# Shaping a minibinder for a fungal transmembrane protein

A phenylalanine stands out from a helix of our target, a transmembrane protein from Mucoromycotina, on a largely hydrophobic surface dotted with serines and threonines. Our binder is a 63-residue miniprotein with two helices.

Target sequence: MLVLRRFLSTAKKEATIYQGPLANVAKKLKLFSITSLGLGTSISPLVFMIDVPVPMVAKTALVGAAIATSAASTGLIQWVMSPYVTKITQTQPDQITLHTLNLLAKEHQTTVPVSALAPSTRIFTTWMVTDPEAAKAFVAGRPAKPKSLFYIHPELCEEESEIKTIVDKVGVGQGF

Starting binder: EEEEEEESPLRRALRSLARAHASINLRIARASFEYFPREGSRELAIIAAGYFRFEAIVLKSIV

Predicted structure:
Amino acid sequence: MLVLRRFLSTAKKEATIYQGPLANVAKKLKLFSITSLGLGTSISPLVFMIDVPVPMVAKTALVGAAIATSAASTGLIQWVMSPYVTKITQTQPDQITLHTLNLLAKEHQTTVPVSALAPSTRIFTTWMVTDPEAAKAFVAGRPAKPKSLFYIHPELCEEESEIKTIVDKVGVGQGF
Amino acid sequence: EEEEEEESPLRRALRSLARAHASINLRIARASFEYFPREGSRELAIIAAGYFRFEAIVLKSIV
Repeated sequence: MLVLRRFLSTAKKEATIYQGPLANVAKKLKLFSITSLGLGTSISPLVFMIDVPVPMVAKTALVGAAIATSAASTGLIQWVMSPYVTKITQTQPDQITLHTLNLLAKEHQTTVPVSALAPSTRIFTTWMVTDPEAAKAFVAGRPAKPKSLFYIHPELCEEESEIKTIVDKVGVGQGF
Repeated sequence: EEEEEEESPLRRALRSLARAHASINLRIARASFEYFPREGSRELAIIAAGYFRFEAIVLKSIV
């Protein structure tokens, strides 16, 4: 006799209620920034190890330019794309999980009660967390620091959609 | 007359920043490719021009 009765219908199911259209762009930009910074930093020892008749000032200027440009692009990309929400999932009706990317382009999950969200006025953000203690975050299942600023596309929240109910309740910032 | 598609404001901003960054990197690549061979190093010319072109080309292709 087989025991075929396995699982009750009480298992929680995570539903995707929002998908960021630039999620792939955000991931590619973060990977680019790491690669650029790594290569720019790696040029430093290579330039000084190469025994060529070039002035030290020129070697220093080259290394400085490589580090400065890669650091600037990395800083800007990370600052602009850190709040970018790649998707939103929901398991319970009173809270949502905002998926973002961390510095290494790995998934960062911040779970926030809907009541703790408010419109943000900062550039490149549209939502903020008003109660940081109510938020919990995970990276690969390990506890992480919750994010408090998010970017969701305001233009996508005006259509009839699964996210619209939450947006009607919370509001959404302009982002610019 | 109707617009075929509307680019999101965020994507427009990213593209503008990428173009500015790429322009700077291509100017540095050109300067490096003109300077270092004159000073006796083709190796540094190739490394410098390659790196700055890499940054410019890849960044523009992402956005």

That phenylalanine is the target's Phe32, and the binder's second helix lies across it. All the structures and changes in binding that follow come from computation, not experiment. Each variant is compared with the parent, the best design so far, and every replacement is in the binder.

## 1. Asn25Gln, Glu55Tyr and Leu59Val

Asn25 grazes target Thr69, Glu55 hydrogen-bonds to target Ser36, and Leu59 rests on target Phe32. Do these replacements improve predicted binding, or are they a liability?

Result: They are a liability. Tyr55 lies against target Phe32 and Ser36 and bonds to Ser73 instead, while Gln25 and Val59 keep the old contacts. Binder Ile47 and Phe54 lose contacts, so the bulky tyrosine may be displacing its helix.

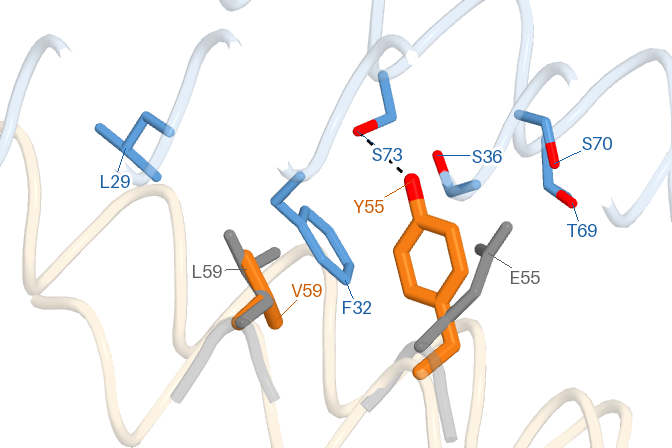
Glu55Tyr and Leu59Val near target Phe32, Ser36 and Ser73, with old side chains gray, new ones orange and target residues blue. Throughout, dashed lines are the polar contacts of just the one model drawn; the description keeps to bonds found in a majority of the models.

## 2. Glu55Asp, Leu59Gln and Ile62Val

Positions 55 and 59 change again, along with Ile62, which touches target Lys28, Leu29 and Phe32. Would this variant be a stronger or a weaker candidate in the model?

Result: Neither; it seems equivalent, and the parent stays. Asp55 keeps the bond to target Ser36, and both it and Gln59 touch Phe32, perhaps compensating as the shorter Val62 leaves that ring.

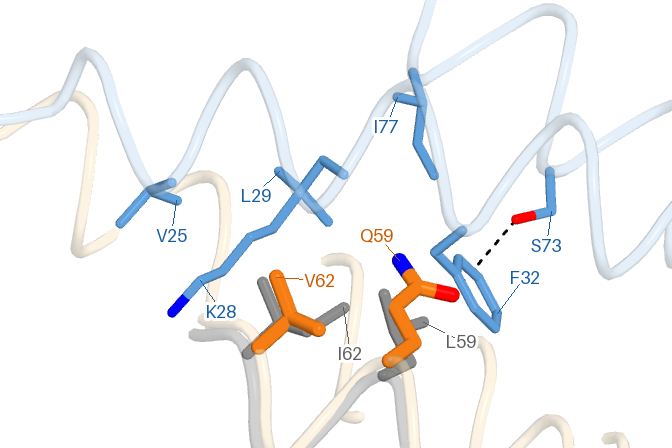
Ile62Val and Leu59Gln near target Lys28, Leu29 and Phe32.

## 3. Leu17Ile, Tyr35Phe and Val63Pro

Leu17 meets target Leu76, Tyr35 meets target Ala58, and the terminal Val63 meets target Leu29. Are these replacements expected to be affinity-enhancing or affinity-reducing?

Result: Expected to be strongly reducing. The binder cannot be placed reliably, so there are no contacts to explain why. Branching near the helix backbone, a missing hydroxyl and a rigid proline are all possible causes.

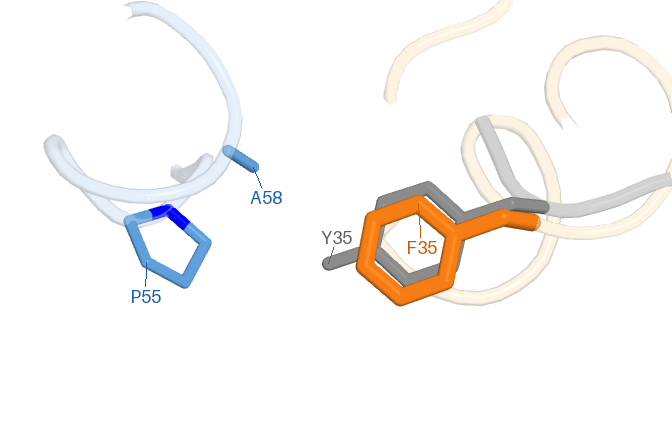
Tyr35Phe near target Pro55 and Ala58.

## 4. Ala20Phe and Glu39Ser

Ala20 has no lasting partner, and Glu39 only brushes the target loop from Pro53 to Pro55. Does this pair help predicted binding, or hurt it?

Result: Neither; it's neutral. Phe20 finds no partner either, and Ser39 stays at the margin. An aromatic ring presumably earns little without a surface to cover.

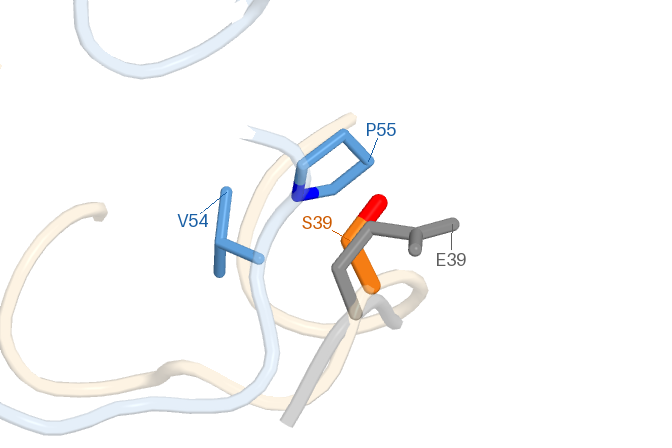
Glu39Ser beside target Val54 and Pro55.

## 5. Leu10Met and Ile62Val

Leu10 sits among target Leu22, Tyr84, Phe124, Tyr151, His153 and Phe176, while Ile62 lies by target Phe32. Is the modelled variant a stronger or a weaker candidate?

Result: Neither, it seems. Met10 gives up target Tyr84 and His153, and Val62 again leaves Phe32. Both remain hydrophobic and keep their other partners, which may be enough.

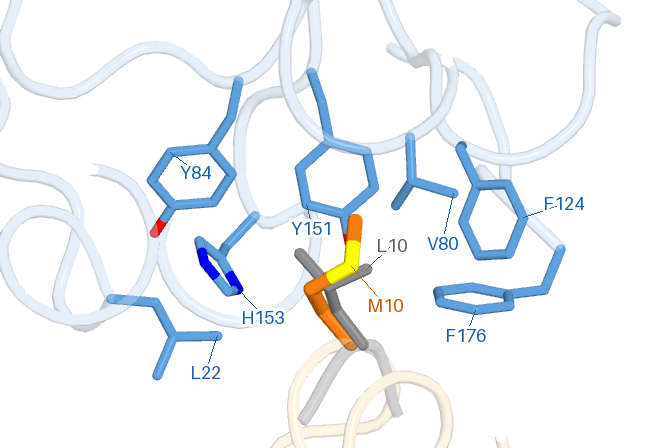
Leu10Met among target Leu22, Tyr84, Phe124, Tyr151, His153 and Phe176.

## 6. Ala48Phe, Glu55Ser and Val58Tyr

Ala48 touches target Leu62, Glu55 bonds to target Ser36, and Val58 touches target Phe32. Should we expect affinity to rise or fall?

Result: It is expected to do neither. Phe48 adds target Val47 and Val63, and Tyr58 adds target Thr35, but Ser55 loses the hydrogen bond. Gains and losses may cancel.

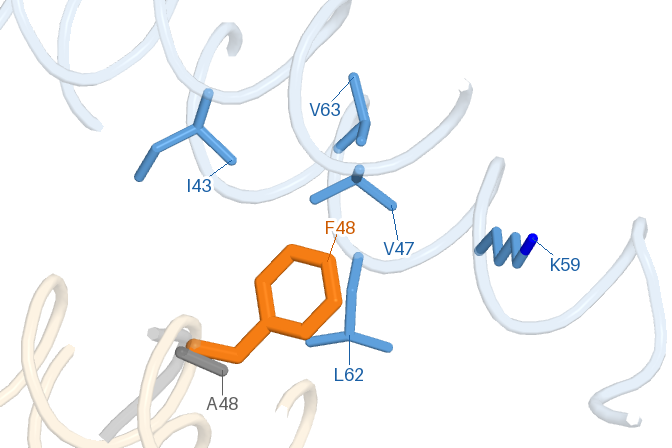
Ala48Phe near target Val47, Leu62 and Val63.

## 7. Ser8Phe and Leu17Phe

Ser8, just before the first helix, skims target Leu22, His153 and Glu155. Leu17 rests on target Leu76. Do these rings improve predicted binding, or are they a liability?

Result: They improve it, and this variant becomes the parent. Phe8 settles against target Pro21, His153, Glu155 and Leu156, binder Pro9 gains target Glu155, and Phe17 keeps Leu76. Covering surface that serine could hardly reach is a plausible reason, though either ring may contribute.

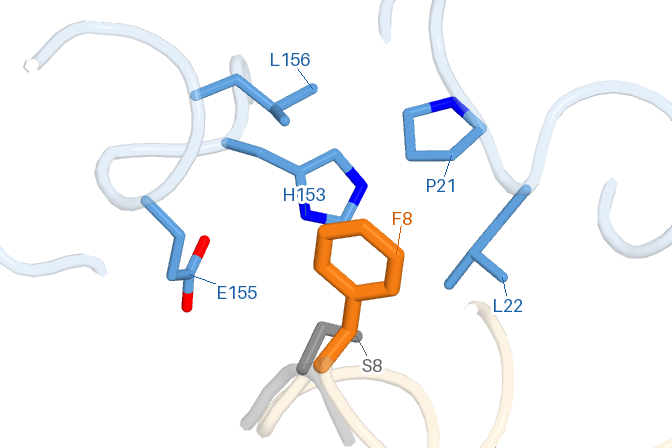
Ser8Phe near target Pro21, His153, Glu155 and Leu156.

## 8. Ile28Val, Tyr35Ser and Ala48Leu

These residues lie along one target helix: Ile28 on Ala65, Tyr35 on Ala58 and Ala48 on Leu62. Would the variant be a stronger or a weaker candidate in the model?

Result: Much weaker, it seems. Ser35 loses contact, Val28 and Leu48 barely reach the target, and binder Phe51's position, still tyrosine here, slips off target Ala66. Since phenylalanine was tolerated at 48, lost packing at 28 and 35 seems likelier than simple crowding.

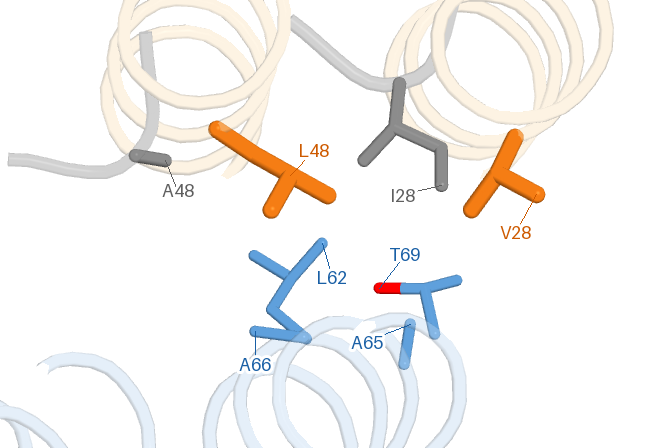
Ile28Val and Ala48Leu near target Leu62, Ala65 and Ala66.

## 9. Glu43Lys and Leu59Lys

Glu43 brushes target Ile50 and Val52, and Leu59 rests on target Phe32. Are the lysines expected to be affinity-enhancing or affinity-reducing?

Result: Expected to be strongly reducing. Lys43 has no lasting contact, and Lys59 leaves target Phe32 for Ser33 and a hydrogen bond to Ser73. That bond probably cannot repay placing a charge in such nonpolar surroundings.

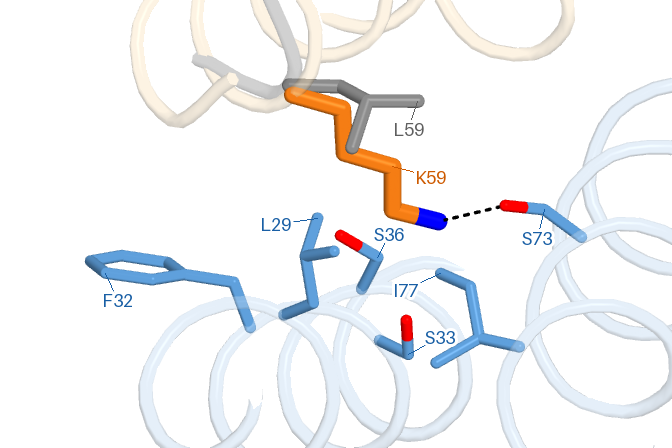
Leu59Lys near target Phe32, Ser33 and Ser73.

## 10. Tyr51Phe, Val58Gly and Leu59Tyr

Tyr51 bonds to the backbone of target Ser36 and lies against Leu39, Gly40, Ile43 and Ala66. Val58 and Leu59 share target Phe32. Does this set help predicted binding, or hurt it?

Result: It helps, and we have a new parent. Phe51 loses the bond but keeps the packing, and Gly58 nearly releases target Phe32. Tyr59 spans target Leu29, Phe32, Ser33 and Ile77 and bonds to Ser73, while binder Glu55 trades its bond to target Ser36 for Thr69. Tyrosine's pairing of a broad ring with an uncharged hydroxyl may suit this mixed surface.

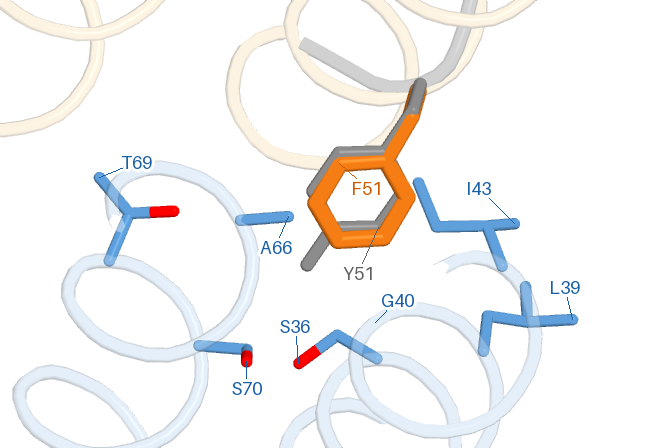
Tyr51Phe near target Ser36, Leu39, Gly40, Ile43 and Ala66.

## 11. Phe17Ile and Gly58Glu

Phe17 now covers target Ser73, Leu76 and Ile77, while Gly58 hardly meets target Phe32. Is the modelled variant a stronger or a weaker candidate?

Result: Weaker, it seems. Ile17 retains only target Leu76. Glu58 touches target Phe32, and binder Glu55 switches its bond from target Thr69 back to Ser36. Shorter reach at 17 and added bulk at 58 could both matter.

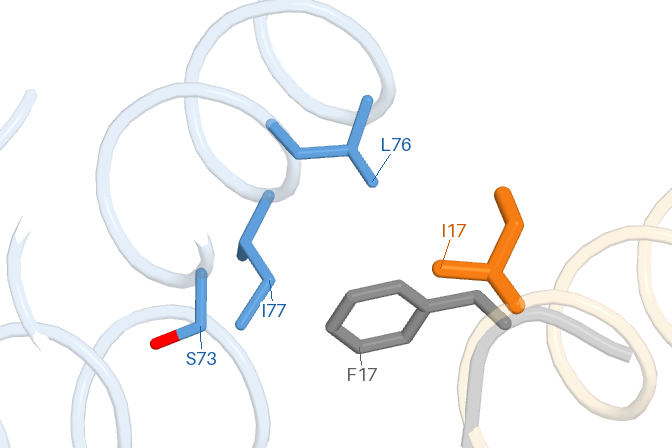
Phe17Ile near target Ser73, Leu76 and Ile77.

## 12. Ser41Asp and Tyr59Phe

Ser41, in the binder's connecting loop, touches target Val52, and Tyr59 bonds to target Ser73. Should we expect affinity to rise or fall?

Result: It is expected to fall. Phe59 keeps target Leu29, Phe32 and Ile77 but loses both serines, suggesting that the hydroxyl matters. Asp41 also puts a charge against target Val54, so the blame may be shared.

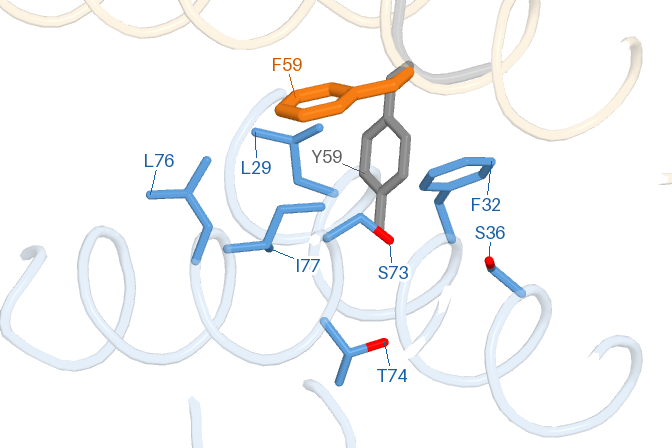
Tyr59Phe near target Leu29, Phe32, Ser73 and Ile77.

## 13. Phe8Asn, Leu10Tyr and Ile62Met

Phe8 covers the patch around target Pro21 and Leu156, Leu10 fills the aromatic pocket, and Ile62 lies by target Phe32. Do these replacements improve predicted binding, or are they a liability?

Result: They are a liability. Asn8 only skims the surface, and Tyr10 bonds to the backbone of target Val80 but abandons Leu22, His153 and Phe176. Met62 keeps the old partners, so the loss probably arises at 8 or 10.

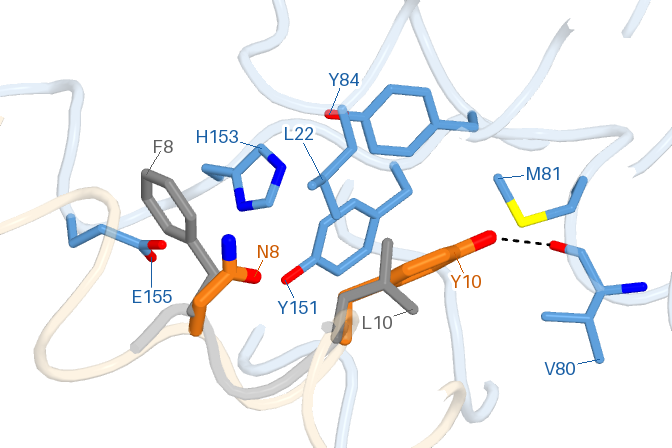
Leu10Tyr and Phe8Asn near target Leu22, Val80, Tyr84, His153 and Glu155.

## 14. Phe17Leu and Gly58Val

Both positions return to their starting residues, Phe17 from its place on target Ser73, Leu76 and Ile77, and Gly58 from beside target Phe32. Would this be a stronger or a weaker candidate in the model?

Result: Weaker, it seems. Leu17 reaches only target Leu76, Val58 regains target Phe32, and binder Glu55 loses target Thr69. The echo of variant 11 suggests that Phe17, Gly58 or both help seat the binder.

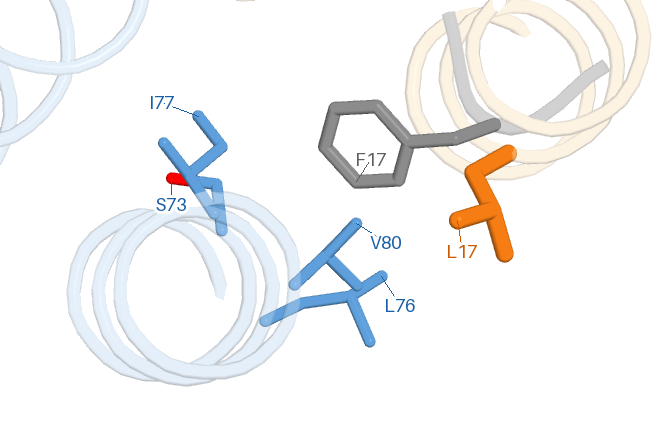
Phe17Leu near target Ser73, Leu76 and Ile77.

## 15. Glu6His, Glu7His and Ile28Leu

Neither glutamate holds on to the target, and Ile28 now only grazes target Ala65 and Thr69. Are these replacements expected to be affinity-enhancing or affinity-reducing?

Result: Expected to be neither, so the parent stays. The histidines remain free and Leu28 makes the same light contacts, probably because all lie at or beyond the interface's edge.

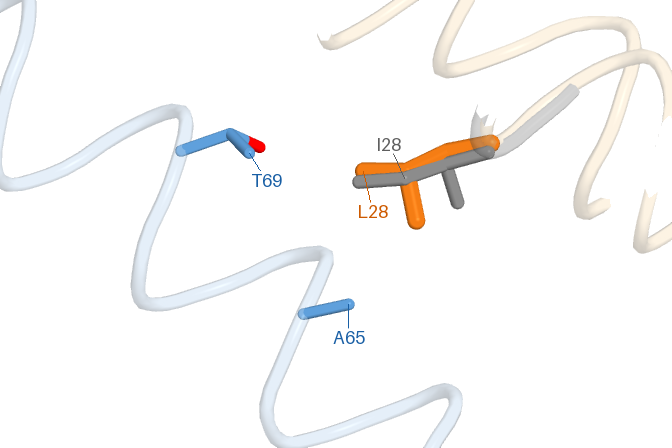
Ile28Leu beside target Ala65 and Thr69.

## 16. Pro9Val, Leu44Phe and Phe52Leu

Pro9 touches target Glu155 and Phe176. Leu44 sits among target Val47, Val52 and Val54, and Phe52 covers target Leu62, Ala65, Ala66 and Thr69. Does this set help predicted binding, or hurt it?

Result: It hurts. Val9 makes a backbone bond to target Glu155 but loses Phe176, Phe44 swings from the target's loop valines toward Leu62, and Leu52 keeps only target Ala66. The original shapes apparently fit better.

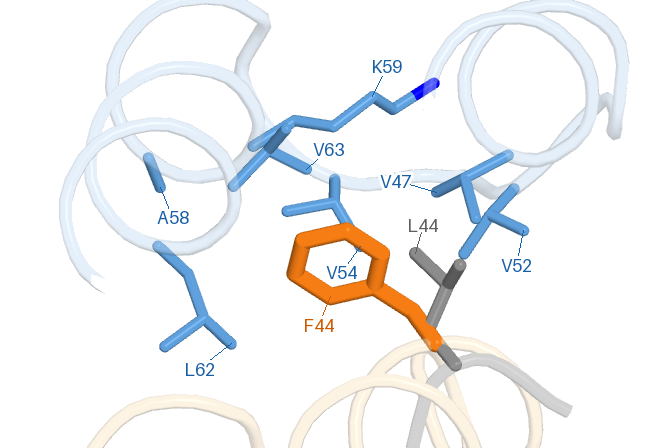
Leu44Phe near target Val47, Val52, Val54 and Leu62.

## 17. Pro9Ile, Tyr35Trp and Glu39Asp

Pro9 lies by target Glu155 and Phe176, Tyr35 touches target Ala58, and Glu39 brushes the loop around target Val54. Is the modelled variant a stronger or a weaker candidate?

Result: Weaker, it seems. Ile9 keeps target Phe176 and makes a backbone bond to Glu155, but Trp35 and Asp39 lose contact. As in variant 16, binder Leu10 leaves target Phe176, hinting that proline helps position its neighbor.

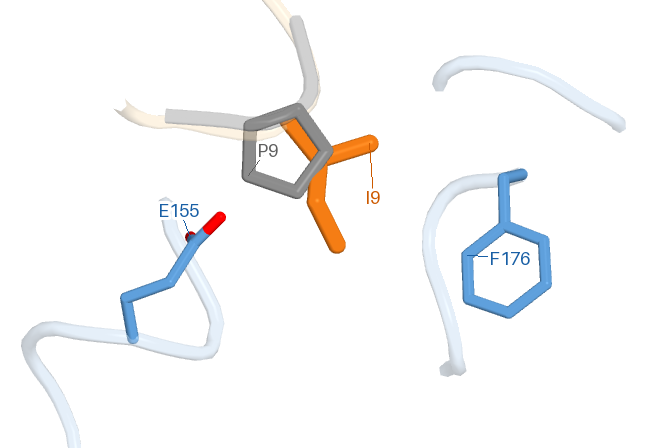
Pro9Ile beside target Glu155 and Phe176.

## 18. Leu14Asn, Phe36Leu and Glu55Lys

Leu14 touches target Leu29 and Met81, Phe36 touches target Val54 and Leu62, and Glu55 bonds to target Thr69 and the Ser70 backbone. Should we expect affinity to rise or fall?

Result: It is expected to fall. Lys55 still bonds to both target residues, but Asn14 and Leu36 make only glancing contacts. Lost hydrophobic packing is the likeliest cause.

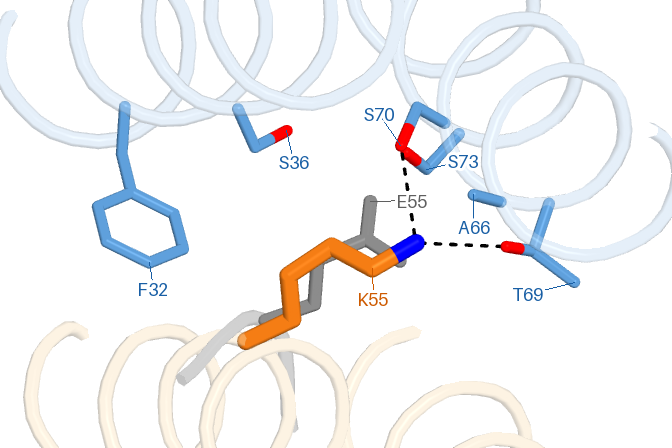
Glu55Lys near target Ser36, Thr69 and Ser70.

## What this target wants

The best design is variant 10, which carries Ser8Phe, Leu17Phe, Tyr51Phe, Val58Gly and Leu59Tyr. It is predicted to bind far better than the start, and its interface is modelled with confidence.

Final binder: EEEEEEEFPLRRALRSFARAHASINLRIARASFEYFPREGSRELAIIAAGFFRFEAIGYKSIV

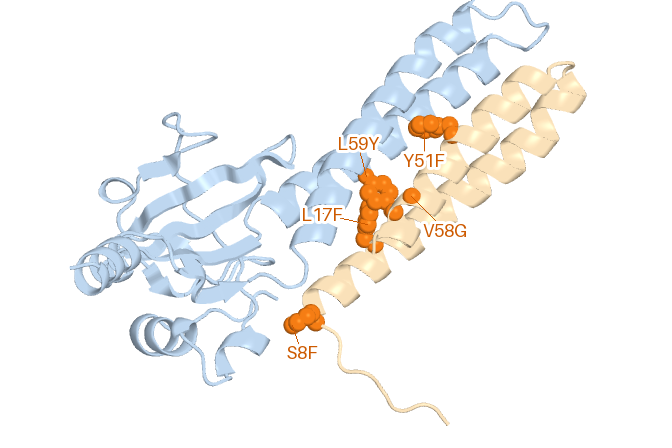
The whole final complex, with the target pale blue, the binder pale orange and the side chains that differ from the start as orange spheres.

The predictions favor a long hydrophobic interface, though no replacement was tested alone. At one end, they favor a ring at binder position 8, proline at 9 and leucine or methionine in the aromatic pocket at 10, followed by Leu14 and a Phe17 that reaches target Ile77. At the other, binder Tyr35, Phe36, Leu44, Phe51 and Phe52 cover the target's small and aliphatic side chains.

Around target Phe32, they favor binder Tyr59, which both packs and bonds to target Ser73, together with Gly58, a modest polar residue such as glutamate at 55, and isoleucine or valine at 62.

They disfavor shrinking the hydrophobic anchors, putting charge against nonpolar surface, and trading packing for a hydrogen bond. Replacements away from the interface are predicted to bring little.